Q: The target is an ester cyclase from a Dehalococcoidia bacterium, or possibly one domain of it: MDIREIAEKWMQADEIAFQYGDFHGLEEIESPDIIFHMLPAPDIVGFEAHKQYIVNGRKSITDLKQEMEYLTGDGNVCALSFKEQVTLNVDNPRNQISAGSPFHVNALFVLRCQNEKVVEIWMNHSFSTN

The starting binder is this nanobody: QVQLVESGGGLVQAGGSLRLSCAASGIDLDEHNNGWYRQAPGKERELVAGISKGGNKTYYADSVKGRFTISRDNAKNTVYLQMNSLKPEDTAVYYCAAFKFGEEQKDYWGQGTQVTVSS

Predicted complex (target, then binder):
Amino acid sequence: MDIREIAEKWMQADEIAFQYGDFHGLEEIESPDIIFHMLPAPDIVGFEAHKQYIVNGRKSITDLKQEMEYLTGDGNVCALSFKEQVTLNVDNPRNQISAGSPFHVNALFVLRCQNEKVVEIWMNHSFSTN
Amino acid sequence: QVQLVESGGGLVQAGGSLRLSCAASGIDLDEHNNGWYRQAPGKERELVAGISKGGNKTYYADSVKGRFTISRDNAKNTVYLQMNSLKPEDTAVYYCAAFKFGEEQKDYWGQGTQVTVSS
């Protein structure tokens, strides 16, 4: 598999994990020791921790629309665009998010791959509200 | 009460086609993410195909991409799985499911329909 094919498998597996709570594809494409850098939040270390992050996020989400796009890649590194519209069942006043009101996430992801698995991810993102 | 009822399973030769249907009552399928799952003997249940709330995104397991198509008819409150170019490895019980997000998520499942693909 080339870097684009790995990235496309990861993007679909991540969407399926959030939308359906099904982690089979994500477990196949991520290293057990993956490191997820979620700036400015602390790192998520390991596939099991990443799975638990998604499980926990799904508890608060009441609506989710996702769009991911492969931007470019070379060797074992690629960049993705990520856009999402989210509605939550809880307030997050620190980020000015109200329960029931949709907000948008815009992010860039950098994926590093090894042995046809994703081993490291950097995410930087911004929120916008209405 | 909520019911999801699968139909259209059966025995088919390799290379053949089947169309599975899942008719829902008691819920509106277009307010849920819908999915077809399958479980072969001795294996875990796996997502085969999904269609989003609203119907604008579809998802497929790698093993079925290009061969299977999920669709939904909102007027009939029914979700379909068109299964083409069937292989013996597609042999499983196929389940229809409907999901919403939330901490007290209500997951609805059908009772399943058997698909058997012979060589």

Where do they meet?

A: Mainly along a target helical stretch bearing Glu15, Ile16, Gln19 and Tyr20, and a neighboring stretch from Arg58 to Glu67. Numbering is sequential along each chain rather than by an antibody scheme. All structures and binding changes here are computed, not measured. Each trial alters the template, the best nanobody so far.

Q: Trial 1 is Gly50Phe/Ile51Val in CDR2. Gly50 grazes target Tyr20, and Ile51 hydrogen-bonds to it through the backbone. What happens?

A: Predicted affinity falls sharply, and no reliable complex emerges. A phenyl ring may not fit where glycine was, though the valine could also contribute.

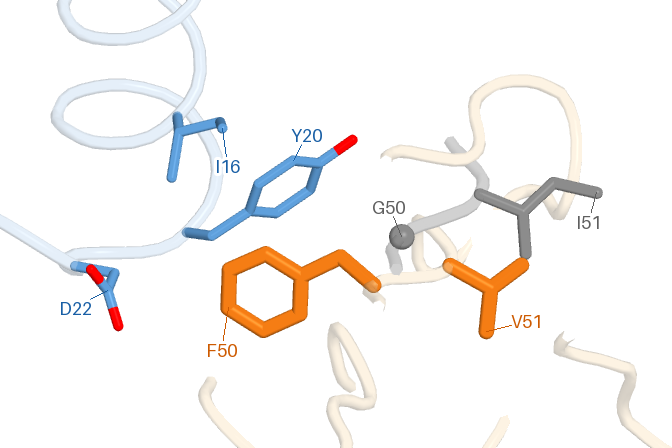
Gly50Phe/Ile51Val near target Ile16, Tyr20 and Asp22, with old side chains gray, new ones orange and target residues blue. Dashes in these pictures mark polar contacts in a single prediction; the text follows the consensus of the predictions, so the two can differ.

Q: Trial 2 is Asn33Gln/Gly35Leu in CDR1. Asn33 hydrogen-bonds to target Gln19, including its backbone, and rests against Tyr20, which Gly35 just brushes.

A: The pair is predicted to weaken binding greatly, leaving the placement uncertain. Both side chains grow, so crowding around target Tyr20 is plausible.

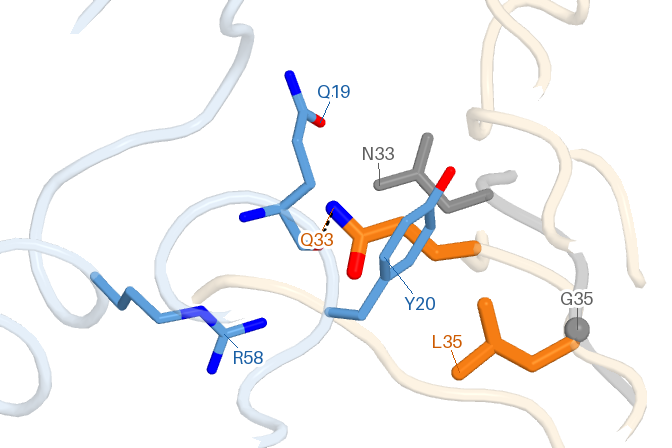
Asn33Gln/Gly35Leu with target Gln19, Tyr20 and Arg58.

Q: What about trial 3, Gly102Ser in CDR3? The glycine shares a backbone hydrogen bond with target Ile61.

A: Predicted affinity holds steady. Serine loses that bond and only skims target Arg58, Lys59 and Ile61, so the bond seems dispensable.

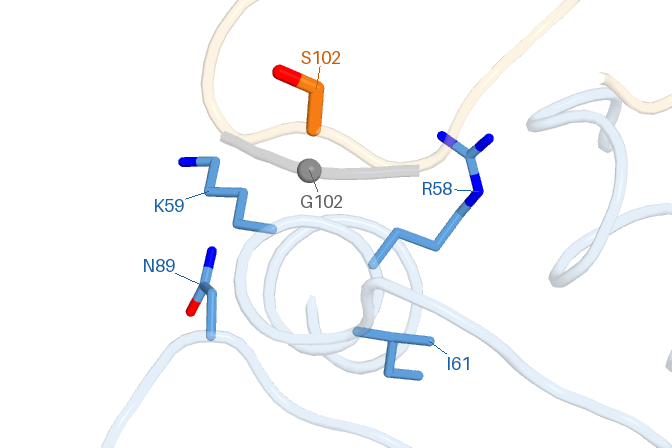
Gly102Ser with target Arg58, Lys59 and Ile61.

Q: Trial 4, Phe99Trp, enlarges a CDR3 ring that lies against target Tyr20.

A: It performs about the same in silico. Tryptophan touches target Gln19 and Tyr20, and binder Glu46 reaches target His24, but binder Asn33 loses its contacts. Gains and losses may cancel.

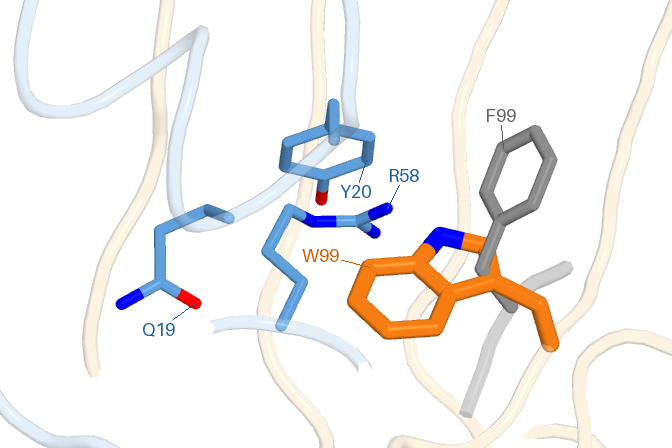
Phe99Trp with target Gln19, Tyr20 and Arg58.

Q: Trial 5, Asn33Tyr/Gly50Ile, replaces the asparagine bonded to target Gln19 and a glycine beside target Tyr20.

A: It is predicted to bind far more weakly, with no trustworthy arrangement. Added bulk near target Tyr20 is again a possible cause.

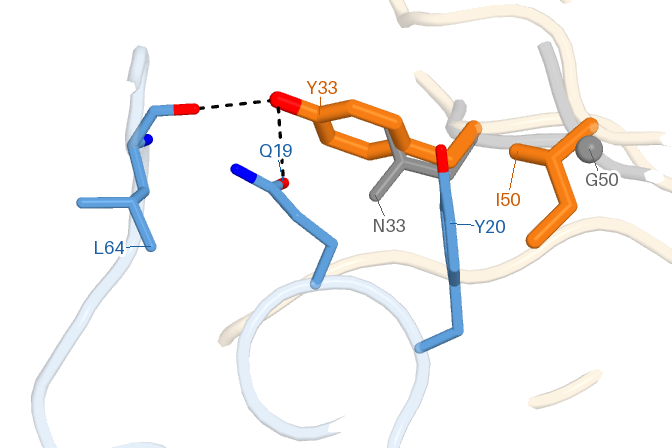
Asn33Tyr/Gly50Ile with target Gln19, Tyr20 and Leu64.

Q: Trial 6 is Lys57Arg/Tyr59Arg in CDR2. Lys57 forms a salt bridge with target Glu15 and bonds to the Gln66 backbone, while Tyr59 covers target Glu15, Ile16 and Tyr20.

A: This is expected to reduce affinity severely, and the binding mode becomes unclear. Position 57 keeps its charge, so the missing aromatic ring is the likelier, though unproven, cause.

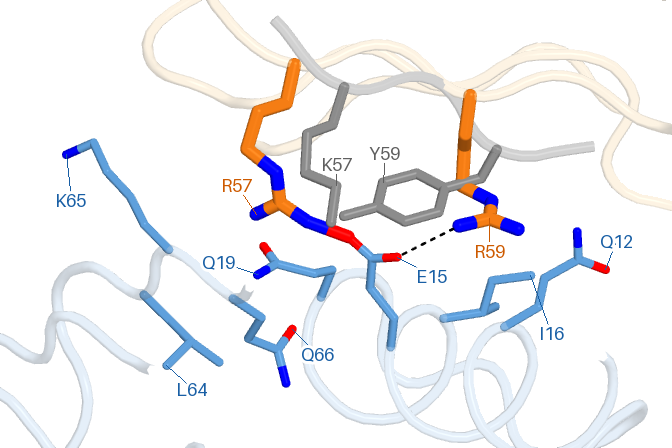
Lys57Arg/Tyr59Arg with target Gln12, Glu15, Ile16 and Gln66.

Q: Trial 7 is Asn33Lys alone, at the contact with target Gln19 and Tyr20.

A: It underperforms badly in silico and yields no dependable complex. A long, charged side chain probably cannot reproduce the close hydrogen bonds of a short amide.

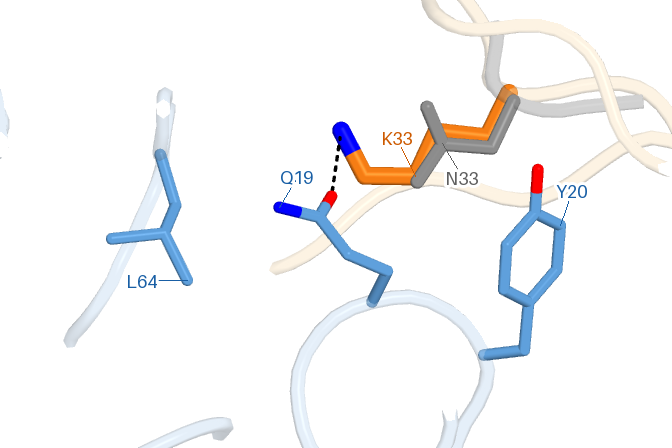
Asn33Lys with target Gln19, Tyr20 and Leu64.

Q: Trial 8 is Ser52Asn/Gly102Leu. Ser52, in CDR2, lightly touches target Tyr20, and Gly102 has its backbone bond to target Ile61.

A: Predicted binding is essentially unchanged. Asn52 remains marginal, and Leu102 trades the bond for contact with target Asn89, perhaps an even exchange.

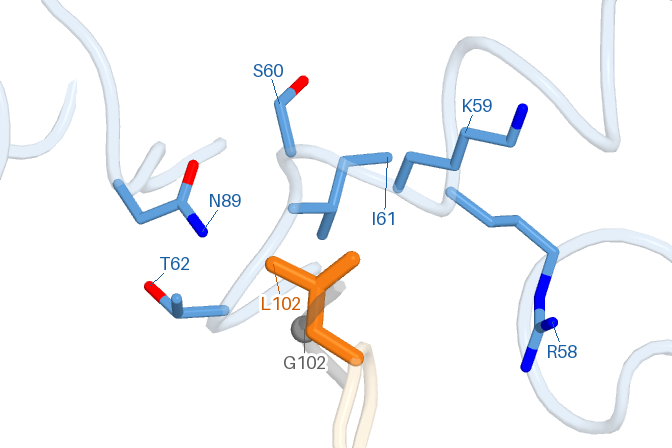
Gly102Leu near target Lys59, Ile61 and Asn89.

Q: And trial 9, Phe101Ile? This CDR3 ring touches target Phe18, Gln19, Ile61, Thr62 and Leu64.

A: It is predicted to strengthen binding and becomes the template. Isoleucine nestles against target Ile61, Asp63 and Leu64, while binder Tyr37 gains a hydrogen bond to target Asp22. A compact, branched side chain may suit this partly aliphatic patch better than a flat ring.

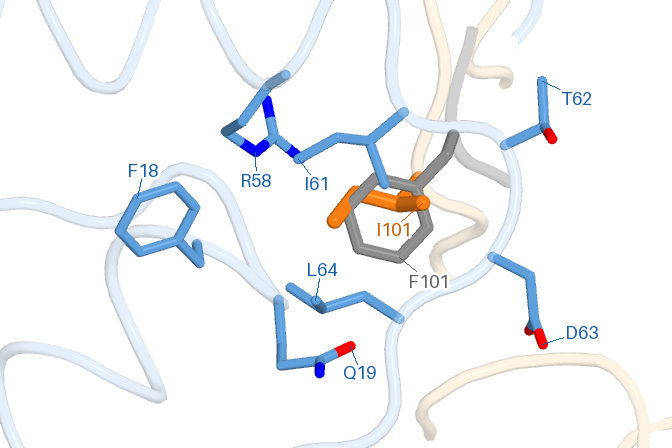
Phe101Ile with target Phe18, Ile61, Asp63 and Leu64.

Q: Trial 10 is Asn33Met/Lys57His. Asn33 bonds to target Gln19, and Lys57 now pairs with target Glu15 and Glu67.

A: Predicted affinity drops steeply, with no credible placement. Methionine lacks the amide and histidine is mostly uncharged, so both polar anchors may be lost.

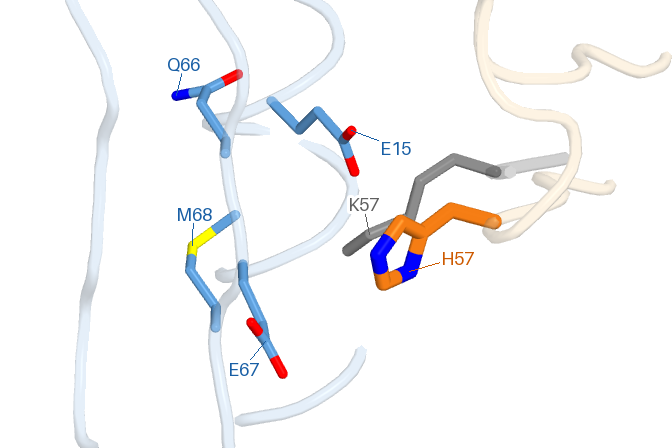
Lys57His near target Glu15, Gln66 and Glu67.

Q: Trial 11 is Lys53Ser/Glu103Asp. Lys53, in CDR2, forms a salt bridge with target Asp63, while Glu103, in CDR3, skims target Arg58, Lys59 and Asn89.

A: The variant is predicted to bind more weakly. Ser53 finds no lasting partner, Asp103 stays peripheral, and binder Tyr37 releases target Asp22. The lost salt bridge is the simplest explanation.

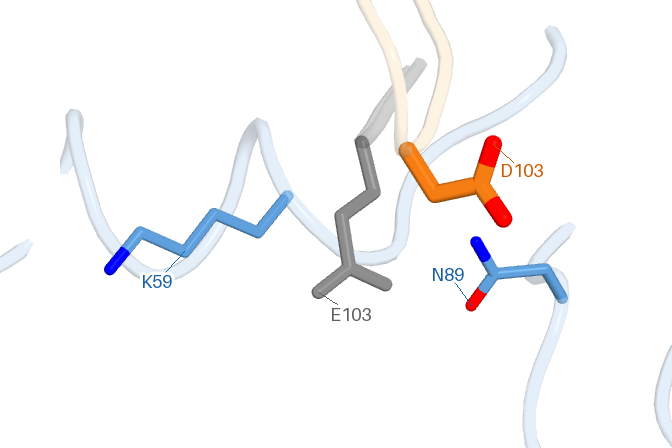
Glu103Asp near target Lys59 and Asn89.

Q: Trial 12 is Asn34Asp/Phe99Ile. Both residues meet target Tyr20, Asn34 through a backbone hydrogen bond and Phe99 through its ring.

A: Together they are expected to enhance affinity, and both enter the template. Each contact persists, and binder Ile101 gains target Arg58, although the Tyr37 bond disappears. A smaller residue at 99 may let CDR3 settle closer, but neither substitution can be credited alone.

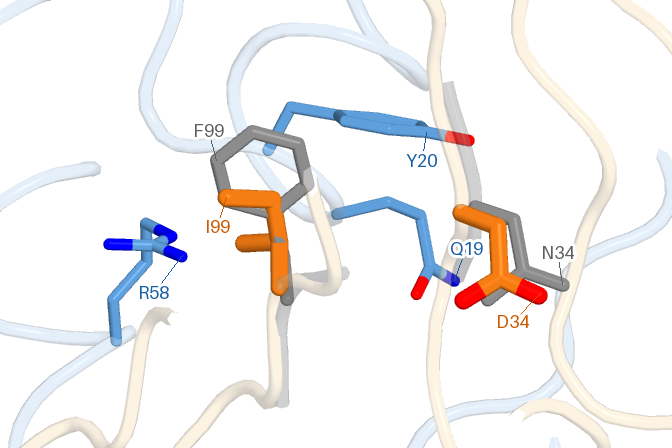
Asn34Asp/Phe99Ile with target Gln19, Tyr20 and Arg58.

Q: Trial 13 is Ile99Arg/Gly102Ser. Ile99 leans on target Tyr20, and Gly102 now only brushes target Arg58, Lys59 and Ile61.

A: This one underperforms in silico. Arg99 keeps the contact and bonds to the target Tyr20 backbone, and binder Glu103 pairs with target Arg58, but binder Asn33 and Ile101 lose some packing. Ser102, which just grazes target Ile61, was neutral earlier, so I suspect the cost of confining arginine's charge.

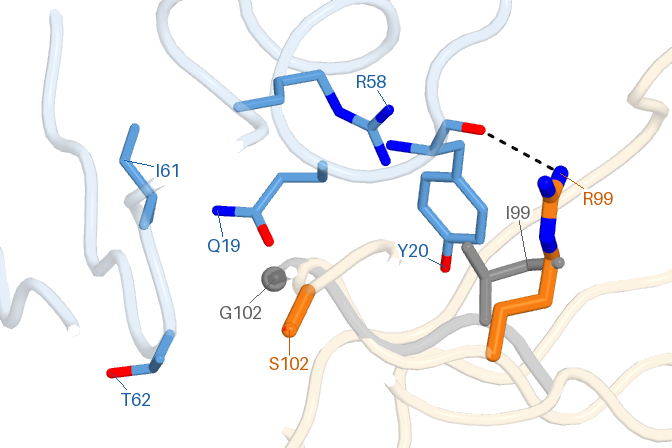
Ile99Arg/Gly102Ser with target Tyr20, Arg58 and Ile61.

Q: Trial 14 is Asp34Asn/Gly102Tyr. Asp34 has the backbone bond to target Tyr20, and Gly102 sits loosely by target Ile61.

A: Predicted affinity falls a long way. Asn34 keeps the bond, and Tyr102 touches target Lys59 and Thr62 and hydrogen-bonds to Asn89, while binder Tyr59 loses a hydrogen bond to target Glu15. The ring may shift the nanobody, or Asp34's charge may matter; the contacts do not settle it.

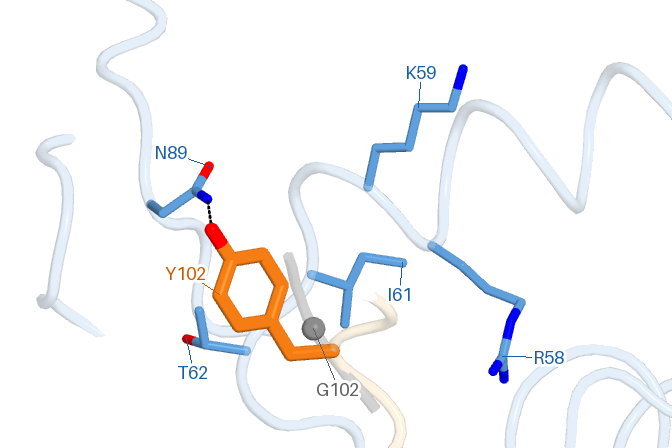
Gly102Tyr near target Lys59, Thr62 and Asn89.

Q: Trial 15 is Ile51Phe/Tyr59Arg. Ile51's backbone bonds to target Tyr20, while Tyr59 spans target Gln12, Glu15, Ile16 and Tyr20 and hydrogen-bonds to Glu15.

A: It is predicted to weaken binding markedly. Phe51 retains the backbone bond. Arg59 forms a salt bridge with target Glu15 but leaves Tyr20, and binder Lys57 loses target Glu67. As in trial 6, charge seems a poor replacement for the ring, though Phe51 may share the blame.

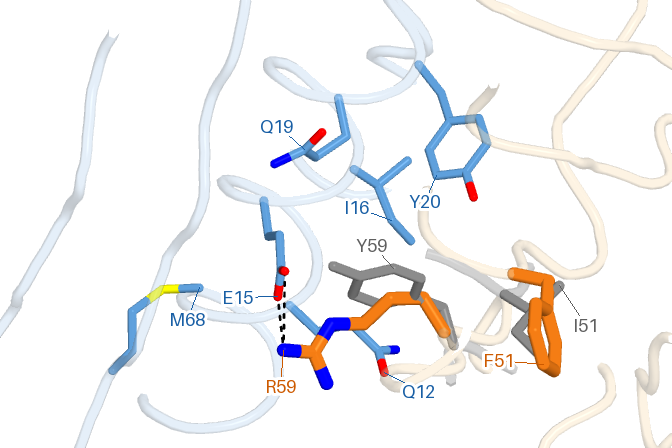
Ile51Phe/Tyr59Arg with target Gln12, Glu15, Ile16 and Tyr20.

Q: Trial 16 is Glu31Asp/Ser52Thr. Glu31, in CDR1, has no stable target contact, and Ser52 grazes target Tyr20.

A: The pair outperforms the template in silico and is kept. Asp31 remains unengaged, while Thr52 and binder Ile101 both meet target Gln19, and binder Lys57 lets go of target Glu67. Threonine's extra methyl may fill a small gap, although its effect is not isolated.

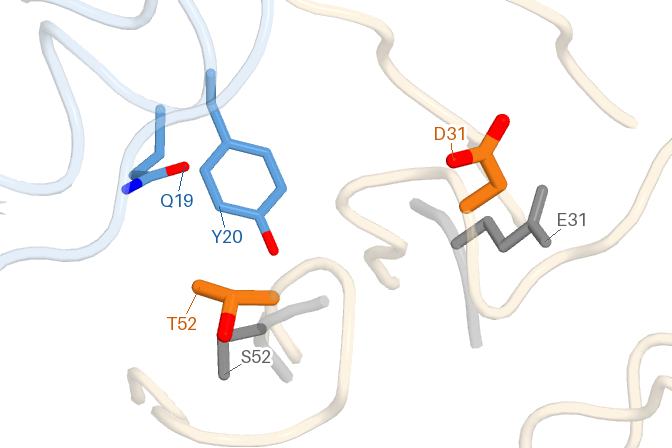
Glu31Asp/Ser52Thr with target Gln19 and Tyr20.

Q: Which design is best overall?

A: That one, carrying Glu31Asp/Asn34Asp/Ser52Thr/Phe99Ile/Phe101Ile. It has a confidently modelled interface and is predicted to bind far more tightly than the starting nanobody: QVQLVESGGGLVQAGGSLRLSCAASGIDLDDHNDGWYRQAPGKERELVAGITKGGNKTYYADSVKGRFTISRDNAKNTVYLQMNSLKPEDTAVYYCAAIKIGEEQKDYWGQGTQVTVSS

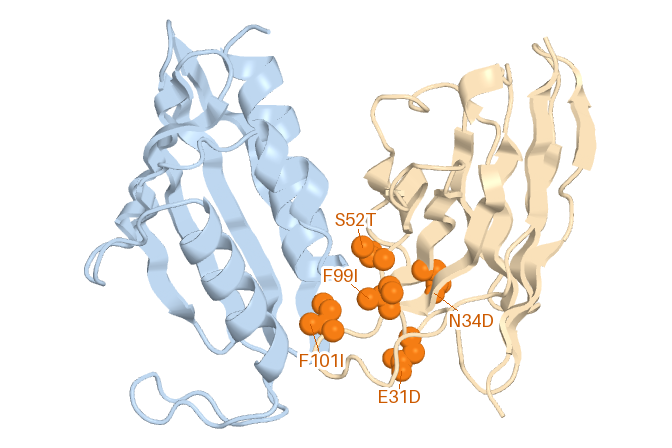
The final complex, target pale blue and binder pale orange, with side chains that differ from the start as orange spheres.

Q: What does this target want from a binder?

A: The predictions favor a close fit around target Gln19 and Tyr20, with a short amide at binder position 33, an aromatic tyrosine at 59, and backbone hydrogen bonds from 34 and 51. They favor isoleucine at 101, against target Ile61 and Leu64, and, on evidence from paired substitutions, Asp34, Thr52 and Ile99. Salt bridges frame this core: binder Lys53, Lys57 and Asp62 pair with target Asp63, Glu15 and Lys9, respectively.

They disfavor replacing binder Asn33 and, less certainly, bulk at Gly35 or Gly50, arginine at 59 or 99, tyrosine at 102, and removing either lysine's charge. New contacts alone do not ensure higher predicted affinity; the gains here come with compact side chains that preserve the existing anchors.